# Fitting a nanobody to a putative thioesterase

This site on a putative thioesterase from Lipacirellulaceae poses a mixed chemical problem. Its helices set oily and aromatic side chains beside charged ones, while neighbouring loops and a strand expose polar backbone. A binder has to cover the oily surface and compensate every polar group that it takes away from water.

The target sequence: MPETTTQTARAALLTDLERLIRAEIPVTEHMDVRVQRRDATGLWVAMPLAPNRNPHATAFAGSLNTLCTVAGWGMTYLLMQEYGLAGTIVIRRSSIKYHEPIETTTVAARCRVVAEVDRSHFVEMLTEKGQAKLDHFVEITGQSEDRPAVLFAGSYVVTAASQG

The starting nanobody (VHH): EVQLVESGGGVVQPGGSLRLSCAASGFTSLINVMYWYRQAAGIERELIARIALLAPPKYVDSVKGRFTISRDNSENTMYLQMNSLRAEDTGLYYCAAQIVSYFTSRLYLYWGQGTLVTVSS

In silico complex, binder last:
């Protein structure tokens, strides 16, 4: 019974995240970005290749960057909602490396889980200081076993909400 | 139109129990936190319990171990199980719901009208 209620809450958060992203960031609707799942390895977001292809029929680098950025934003959103926190999430810095072209029909990015110590520190800073930073690492798997096809690192800053 | 409707209040003897409910309707956004507050006569409204979607509930010390907050997200309803009631628990009990707009960085708090709990012999 408690596990079923937890699963319902988790599903509602993912549905809300997808709705929010597509409604409030219109380019993600054109890219057809979807929130796939959240599991022990992280938050998975995806887009189809077709509307996101480059002239060479592989994934467009701009779409790959956008997908990774949204994944990090989404992981921050989930943390905020889980702890009942409110604030504006803004990416401050990012880097992205493209190691392999992506040719799969579906392009999936995984934002890595946030370590408990970093989650705790983020919550403490936001609550006590009104602003906190969270670093996210996002990867897209390719054919190589040595490294992901795309590796993204982003620093996100959250500023606590004011009453509306 | 958004609404929060409390129910389950009444008169009970010391040591007794009550279960309050708060039904939320008309909300189009996810309610990320729900609260129970109480207000005794002549005193400011005090937060007594808080429940987020997945984080553990939090309570003020005066009710810990006696009160249990829970929420049913599929029915958008929150409950407060109150055990071992004391005279000082008498008051008007309000639920409140928090909505966050992440793009405008605004927090909205919606209130119910309250349900009366009287603990007396």

All structures and binding effects here are computed predictions, and none is an experimental measurement. Numbering runs sequentially along each chain and follows no antibody scheme. Each variant is made from the running best and compared with it, and mutations always refer to the binder.

## L107V

L107 in CDR3 makes backbone hydrogen bonds with target S162 and G164. Does shortening it to valine leave affinity intact?

Predicted affinity actually increases. V107 gives up those bonds and only grazes target A86 and A161. Elsewhere, binder L54 gains a backbone bond with target E82, and framework N73 meets target T5, so the benefit may come from a shift in seating. L107V is carried forward.

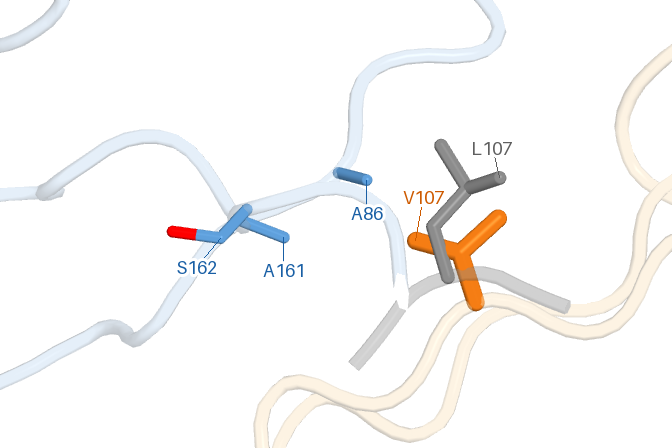
L107V beside target A86, A161 and S162, with the old side chain gray, the new one orange and target residues blue. Here and below, any dashes link polar atoms that lie close in one sampled model; some don't hold up in repeat predictions, and the text doesn't count them.

## S101N and S105G

In CDR3, S101 has no lasting target contact, while S105 hydrogen-bonds to target T88. What is the binding outcome of asparagine at 101 and glycine at 105?

A predicted improvement. N101 only brushes target G87, but the backbones of binder G105 and T104 now bond to target T88, and binder Y102 pairs its backbone with target I89. Some CDR2 contacts with target E82 and Y83 disappear. Glycine plausibly lets the loop lie closer to the strand, though neither mutation can be credited alone. Both are kept.

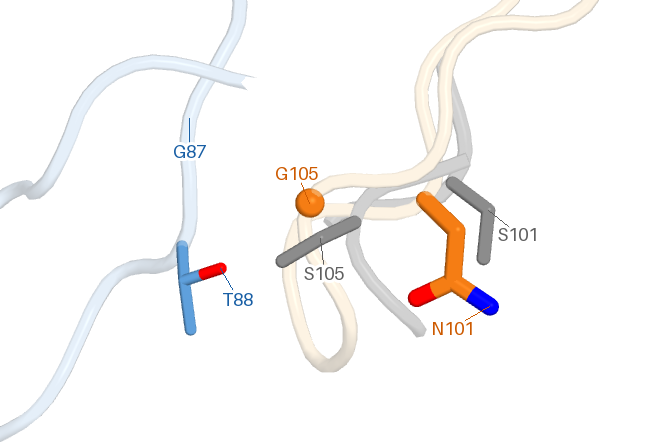
S105G and S101N beside target G87 and T88.

## L53T and G105W

L53 in CDR2 rests against target L13, and the backbone of binder G105 bonds to target T88. Do threonine and tryptophan, respectively, leave binding better or worse than in the running best?

Far worse, by prediction. The variant cannot be placed reliably on the target, so its contacts are unknown. Tryptophan may crowd the strand, and threonine offers less oily surface than leucine. Neither is kept.

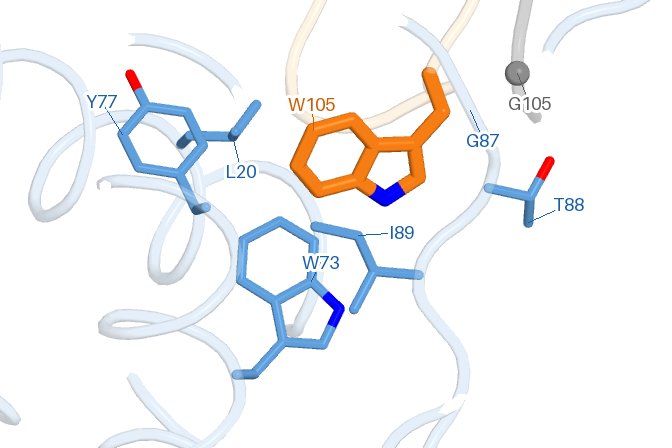
G105W overlaid on the earlier design's pose, near target W73, Y77, T88 and I89.

## L30S and Y102F

L30 in CDR1 touches target L13 and D16. Y102 in CDR3 nestles among target W73, Y77, M80, Q81 and I89, with hydrogen bonds to Q81 and the backbones of L85 and I89. Are serine at 30 and phenylalanine at 102 likely to make the binder stickier?

Yes, it is predicted to be stickier. S30 bonds to target D16 through both side chain and backbone. F102 loses tyrosine's bonds to target Q81 and L85 but retains the ring packing and the I89 pairing. Binder T28 gains a bond to target R19, and binder N32 one to the backbone of target M80. Serine may suit the acidic neighbour better than leucine does, although the two mutations' contributions cannot be separated. This variant becomes the running best.

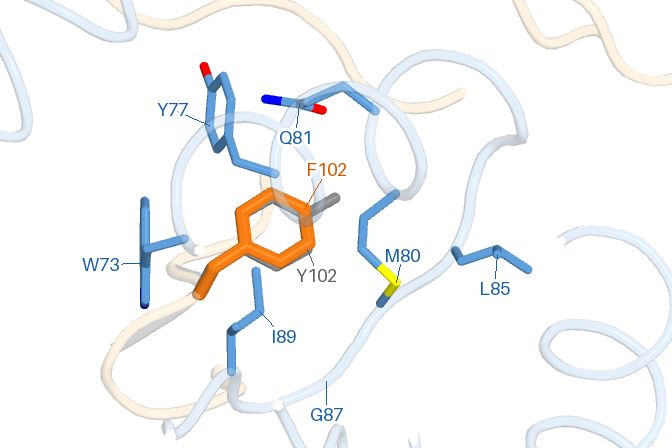
Y102F among target W73, Y77, M80, Q81, L85 and I89.

## S30L and G105S

Binder S30 bonds to target D16, and binder G105 to target T88. With the starting leucine and serine restored, does the variant bind more tightly or more loosely?

Much more loosely, in the prediction. L30 lies against target L13 and D16 without hydrogen bonding, and binder T28 and N32 lose bonds too. S105 retains the backbone bond to target T88 and touches G87 and A161. The lost bonds suggest a disturbed CDR1, but either mutation could contribute. Both are dropped.

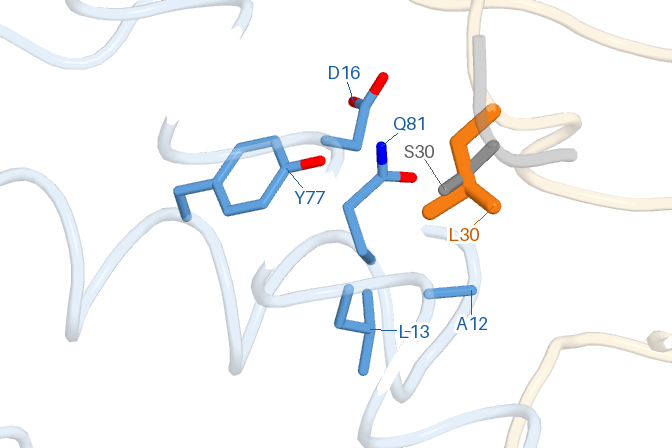
S30L near target A12, L13 and D16.

## F102I and G105D

Binder F102 sits among target W73, Y77, M80, Q81 and I89, while binder G105 bonds to target T88. Good or bad for binding: isoleucine at 102 with aspartate at 105?

Very bad, as modelled. I102 reaches only target Y77 and loses the backbone pairing with I89. D105 bonds to target T88, but binder T104 no longer does. A short, branched side chain probably cannot span the surface that a flat ring covers, and aspartate may displace the loop. The running best stands.

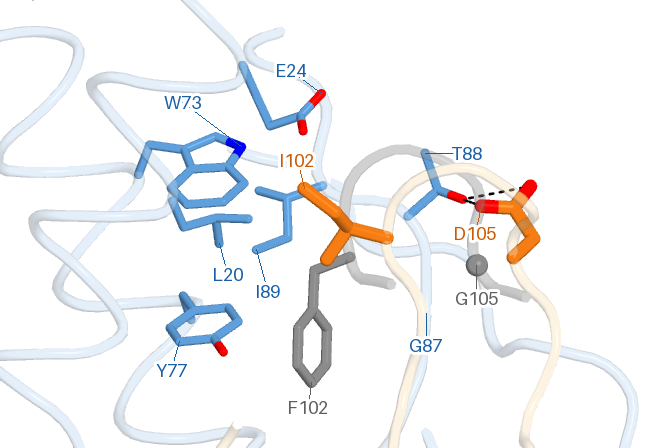
F102I and G105D near target W73, Y77, T88 and I89.

## F103L

F103 in CDR3 covers target L20, E24, I25 and W73. Does leucine leave affinity intact?

No, predicted affinity drops. L103 still touches target L20, E24 and W73 but misses I25. Oiliness alone seems insufficient here, with the patch favoring the ring's reach and breadth. F103 stays.

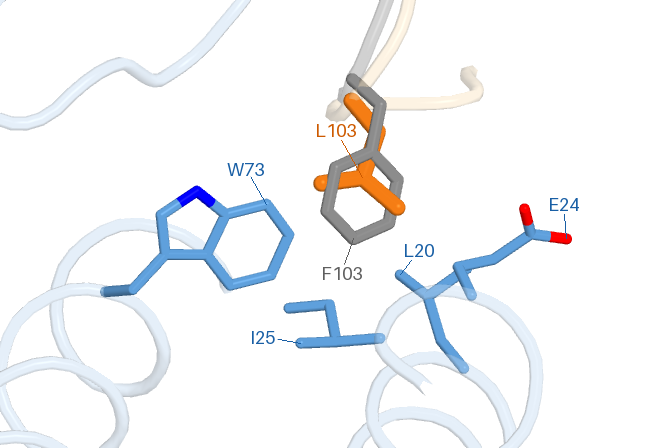
F103L against target L20, E24, I25 and W73.

## S29I and T104K

S29 in CDR1 skims target D16, and the backbone of T104 in CDR3 bonds to target T88. What is the binding outcome of isoleucine at 29 and lysine at 104?

A large predicted reduction. I29 finds no stable partner, and K104 only grazes target T88. Binder T28 and S30 lose their bonds to target R19 and D16, while binder S30 and I31 settle against target A9, A12 and L13. CDR1 appears to rearrange, so even a position with little contact may matter to loop shape. The blame cannot be divided, and both mutations are dropped.

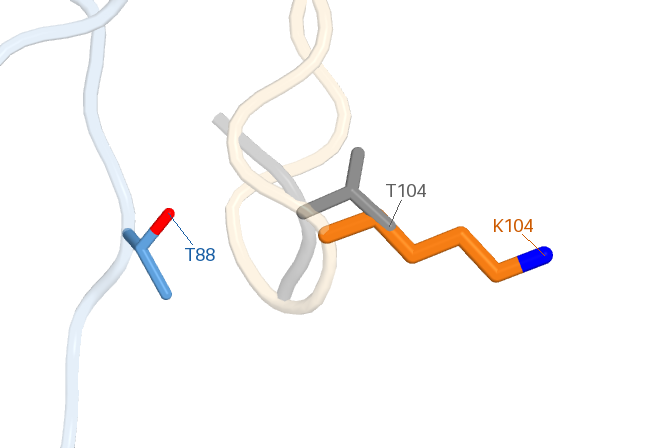
T104K beside target T88.

## N32R

N32 in CDR1 hydrogen-bonds to target Q81 and the backbones of M80 and L85, and touches G84. Does arginine leave binding better or worse?

Far worse, as predicted, with no dependable bound arrangement. Asparagine's compact amide can both donate and accept hydrogen bonds. Arginine's long, charged side chain only donates, and probably cannot fit the same niche. N32 stays.

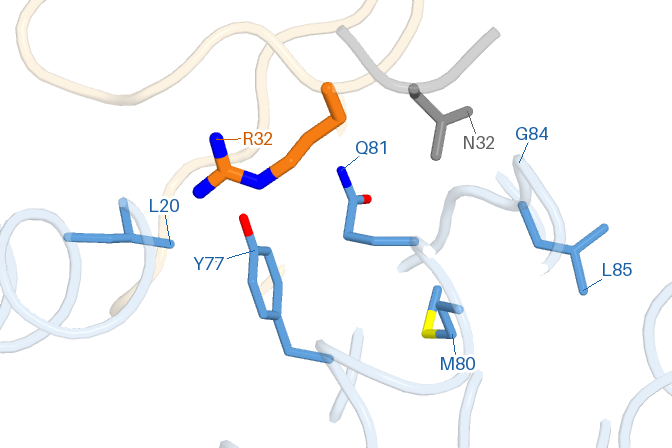
N32R near target M80, Q81, G84 and L85.

## L54V

L54 in CDR2 leans on target E82 and Y83 and shares a backbone bond with E82. Is valine likely to make the binder stickier?

No, predicted binding is about unchanged. V54 keeps the same contacts, and binder A55 adds a backbone bond with target E82. Leucine's extra carbon seems to matter little. The running best retains L54.

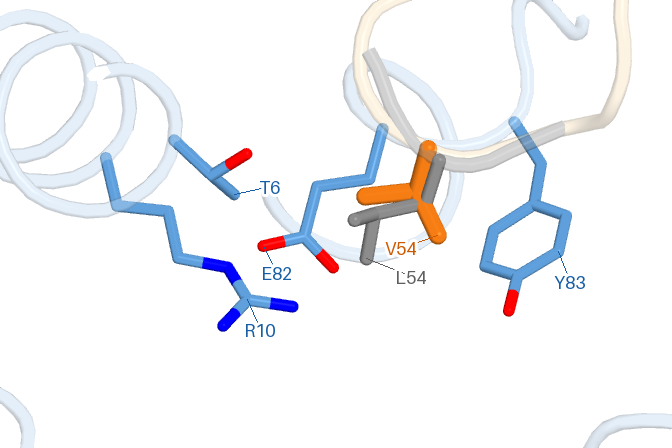
L54V near target T6, R10, E82 and Y83.

## S30R and L53I

Binder S30 bonds to target D16. Binder L53 now touches target T6, A9 and E82, with a backbone bond to E82. Would arginine at 30 and isoleucine at 53 make binding tighter or looser?

Looser, according to the prediction. R30 forms a salt bridge with target D16 and touches L13, while I53 trades target T6 for L13. Binder N32 loses its bond to the backbone of target L85. A salt bridge may not repay the disturbance of close hydrogen bonds, though isoleucine could share the cost. Neither is kept.

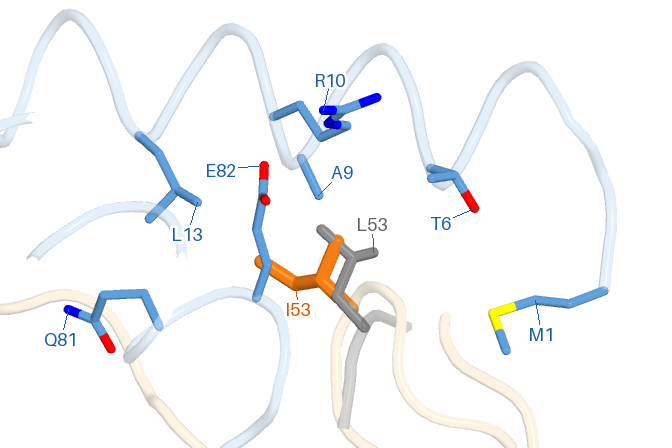
L53I near target T6, A9, L13 and E82.

## T28D

T28 in CDR1 bonds through its backbone to target R19. Good or bad for binding: aspartate here?

Neither, as computed. D28 keeps that bond without gaining a salt bridge, and framework N73 loses touch with target T5. A contact made through the backbone plausibly depends little on the side chain. T28 stays.

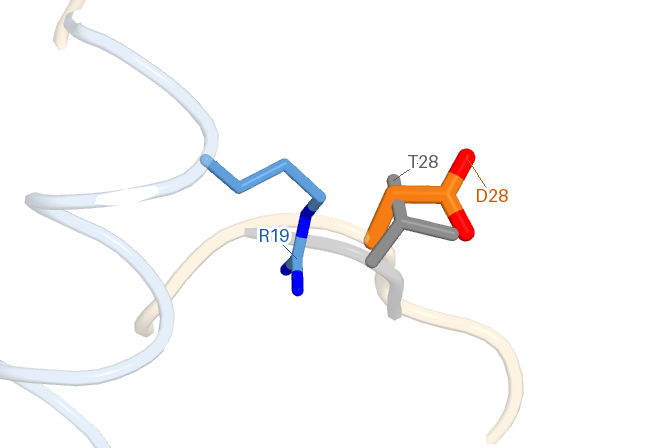
T28D beside target R19.

## N32H and G105Y

Binder N32 bonds to target M80, Q81 and L85, and binder G105 to target T88. Do histidine at 32 and tyrosine at 105 leave affinity intact?

No, predicted affinity drops sharply, and no trustworthy complex emerges. Both mutations put rings where small residues approach the target closely, so crowding at either position is plausible. Both are dropped.

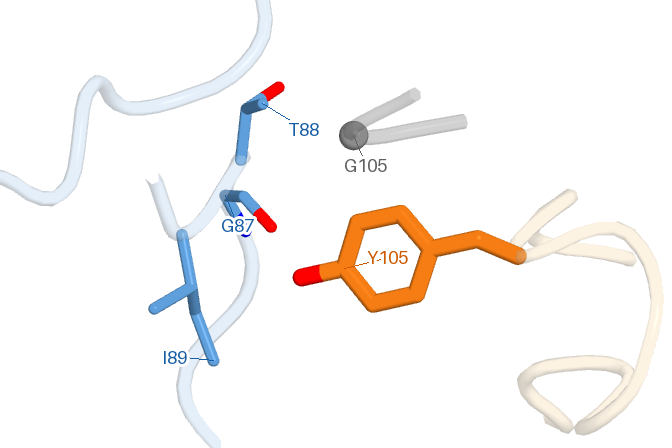
G105Y overlaid on the earlier design's pose, near target G87, T88 and I89.

## S30A and F103I

Binder S30 bonds to target D16, while binder F103 spans target L20, E24, I25 and W73. What is the outcome of alanine at 30 and isoleucine at 103?

A reduction in predicted binding. A30 touches target D16 without bonding, and I103, like leucine before it, misses target I25. Either loss could explain the result, which a new bond from binder S29 to target R19 does not prevent. The running best stands.

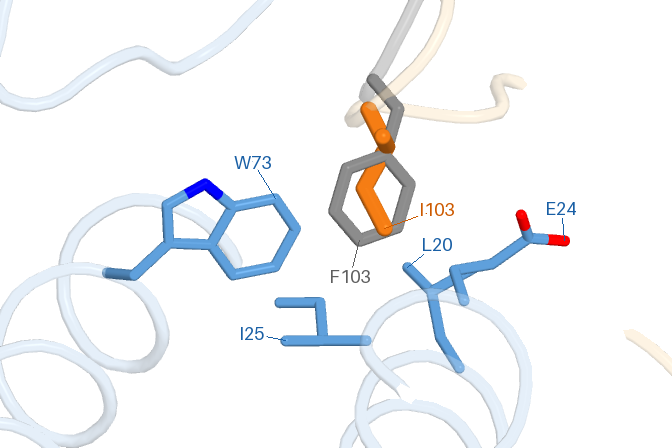
F103I against target L20, E24, I25 and W73.

## N32D and L53P

Binder N32 bonds to target M80, Q81 and L85, and binder L53 pairs its backbone with target E82. Do aspartate and proline, respectively, leave binding better or worse?

Far worse in the prediction, which gives no reliable placement. Aspartate lacks asparagine's donor group and may bring negative charge near backbone carbonyls. Proline removes a backbone NH and restricts the loop. Either could be responsible, and neither is kept.

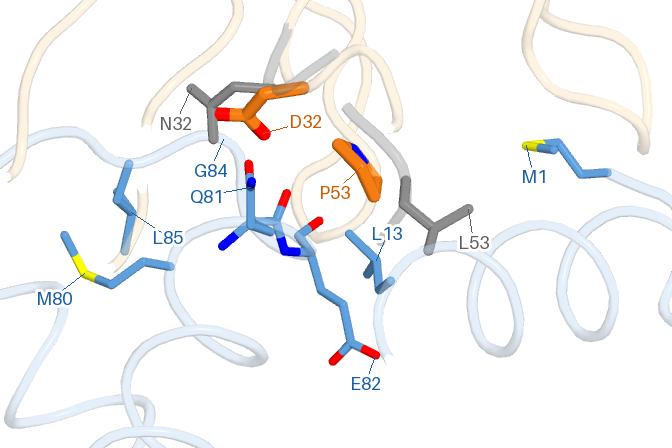
L53P and N32D overlaid on the earlier design's pose, near target M80, Q81, E82 and L85.

## T104S

T104 in CDR3 uses its backbone to bond to target T88. Is serine likely to make the binder stickier?

No, binding is expected to stay about the same. S104 preserves the bond, suggesting that threonine's methyl group adds little. T104 stays.

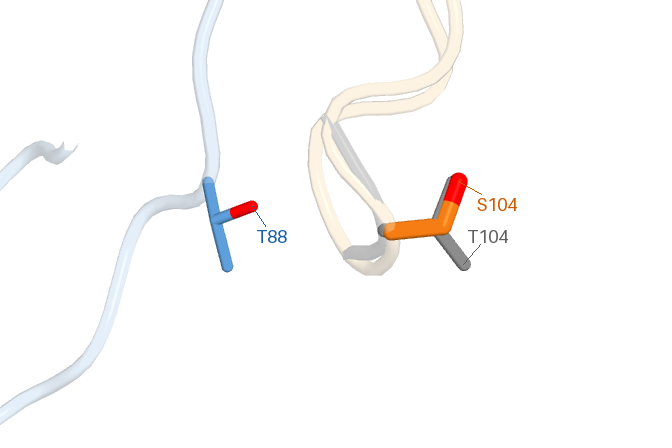
T104S beside target T88.

## What this target wants

The best design overall carries L30S, S101N, Y102F, S105G and L107V, and is predicted to bind far better than the start.

Its sequence: EVQLVESGGGVVQPGGSLRLSCAASGFTSSINVMYWYRQAAGIERELIARIALLAPPKYVDSVKGRFTISRDNSENTMYLQMNSLRAEDTGLYYCAAQIVNFFTGRVYLYWGQGTLVTVSS

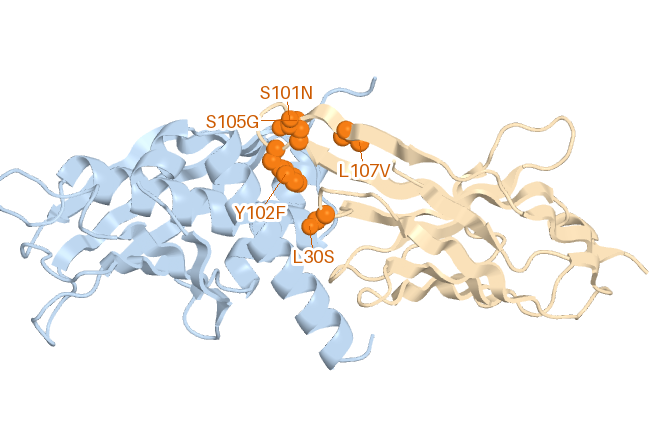
The final complex, with the target pale blue, the binder pale orange and side chains that differ from the start as orange spheres.

The predictions favor aromatic rings at binder positions 102 and 103, covering the oily surface around target W73. They also favor a compact, neutral amide at binder 32, bonding to target M80, Q81 and L85. Single mutations support N32 and F103 most directly. The case for F102, for a small hydroxyl side chain at 30 facing target D16, and for glycine at 105 beside target T88 rests on paired mutations and is less certain.

At binder 107, valine is preferred to leucine. Positions 28, 54 and 104 hydrogen-bond through their backbones and tolerate the modest substitutions tried. The predictions argue against bulk or charge at 32 and 105, against replacing the serine at 30, and against exchanging either CDR3 phenylalanine for a branched aliphatic side chain.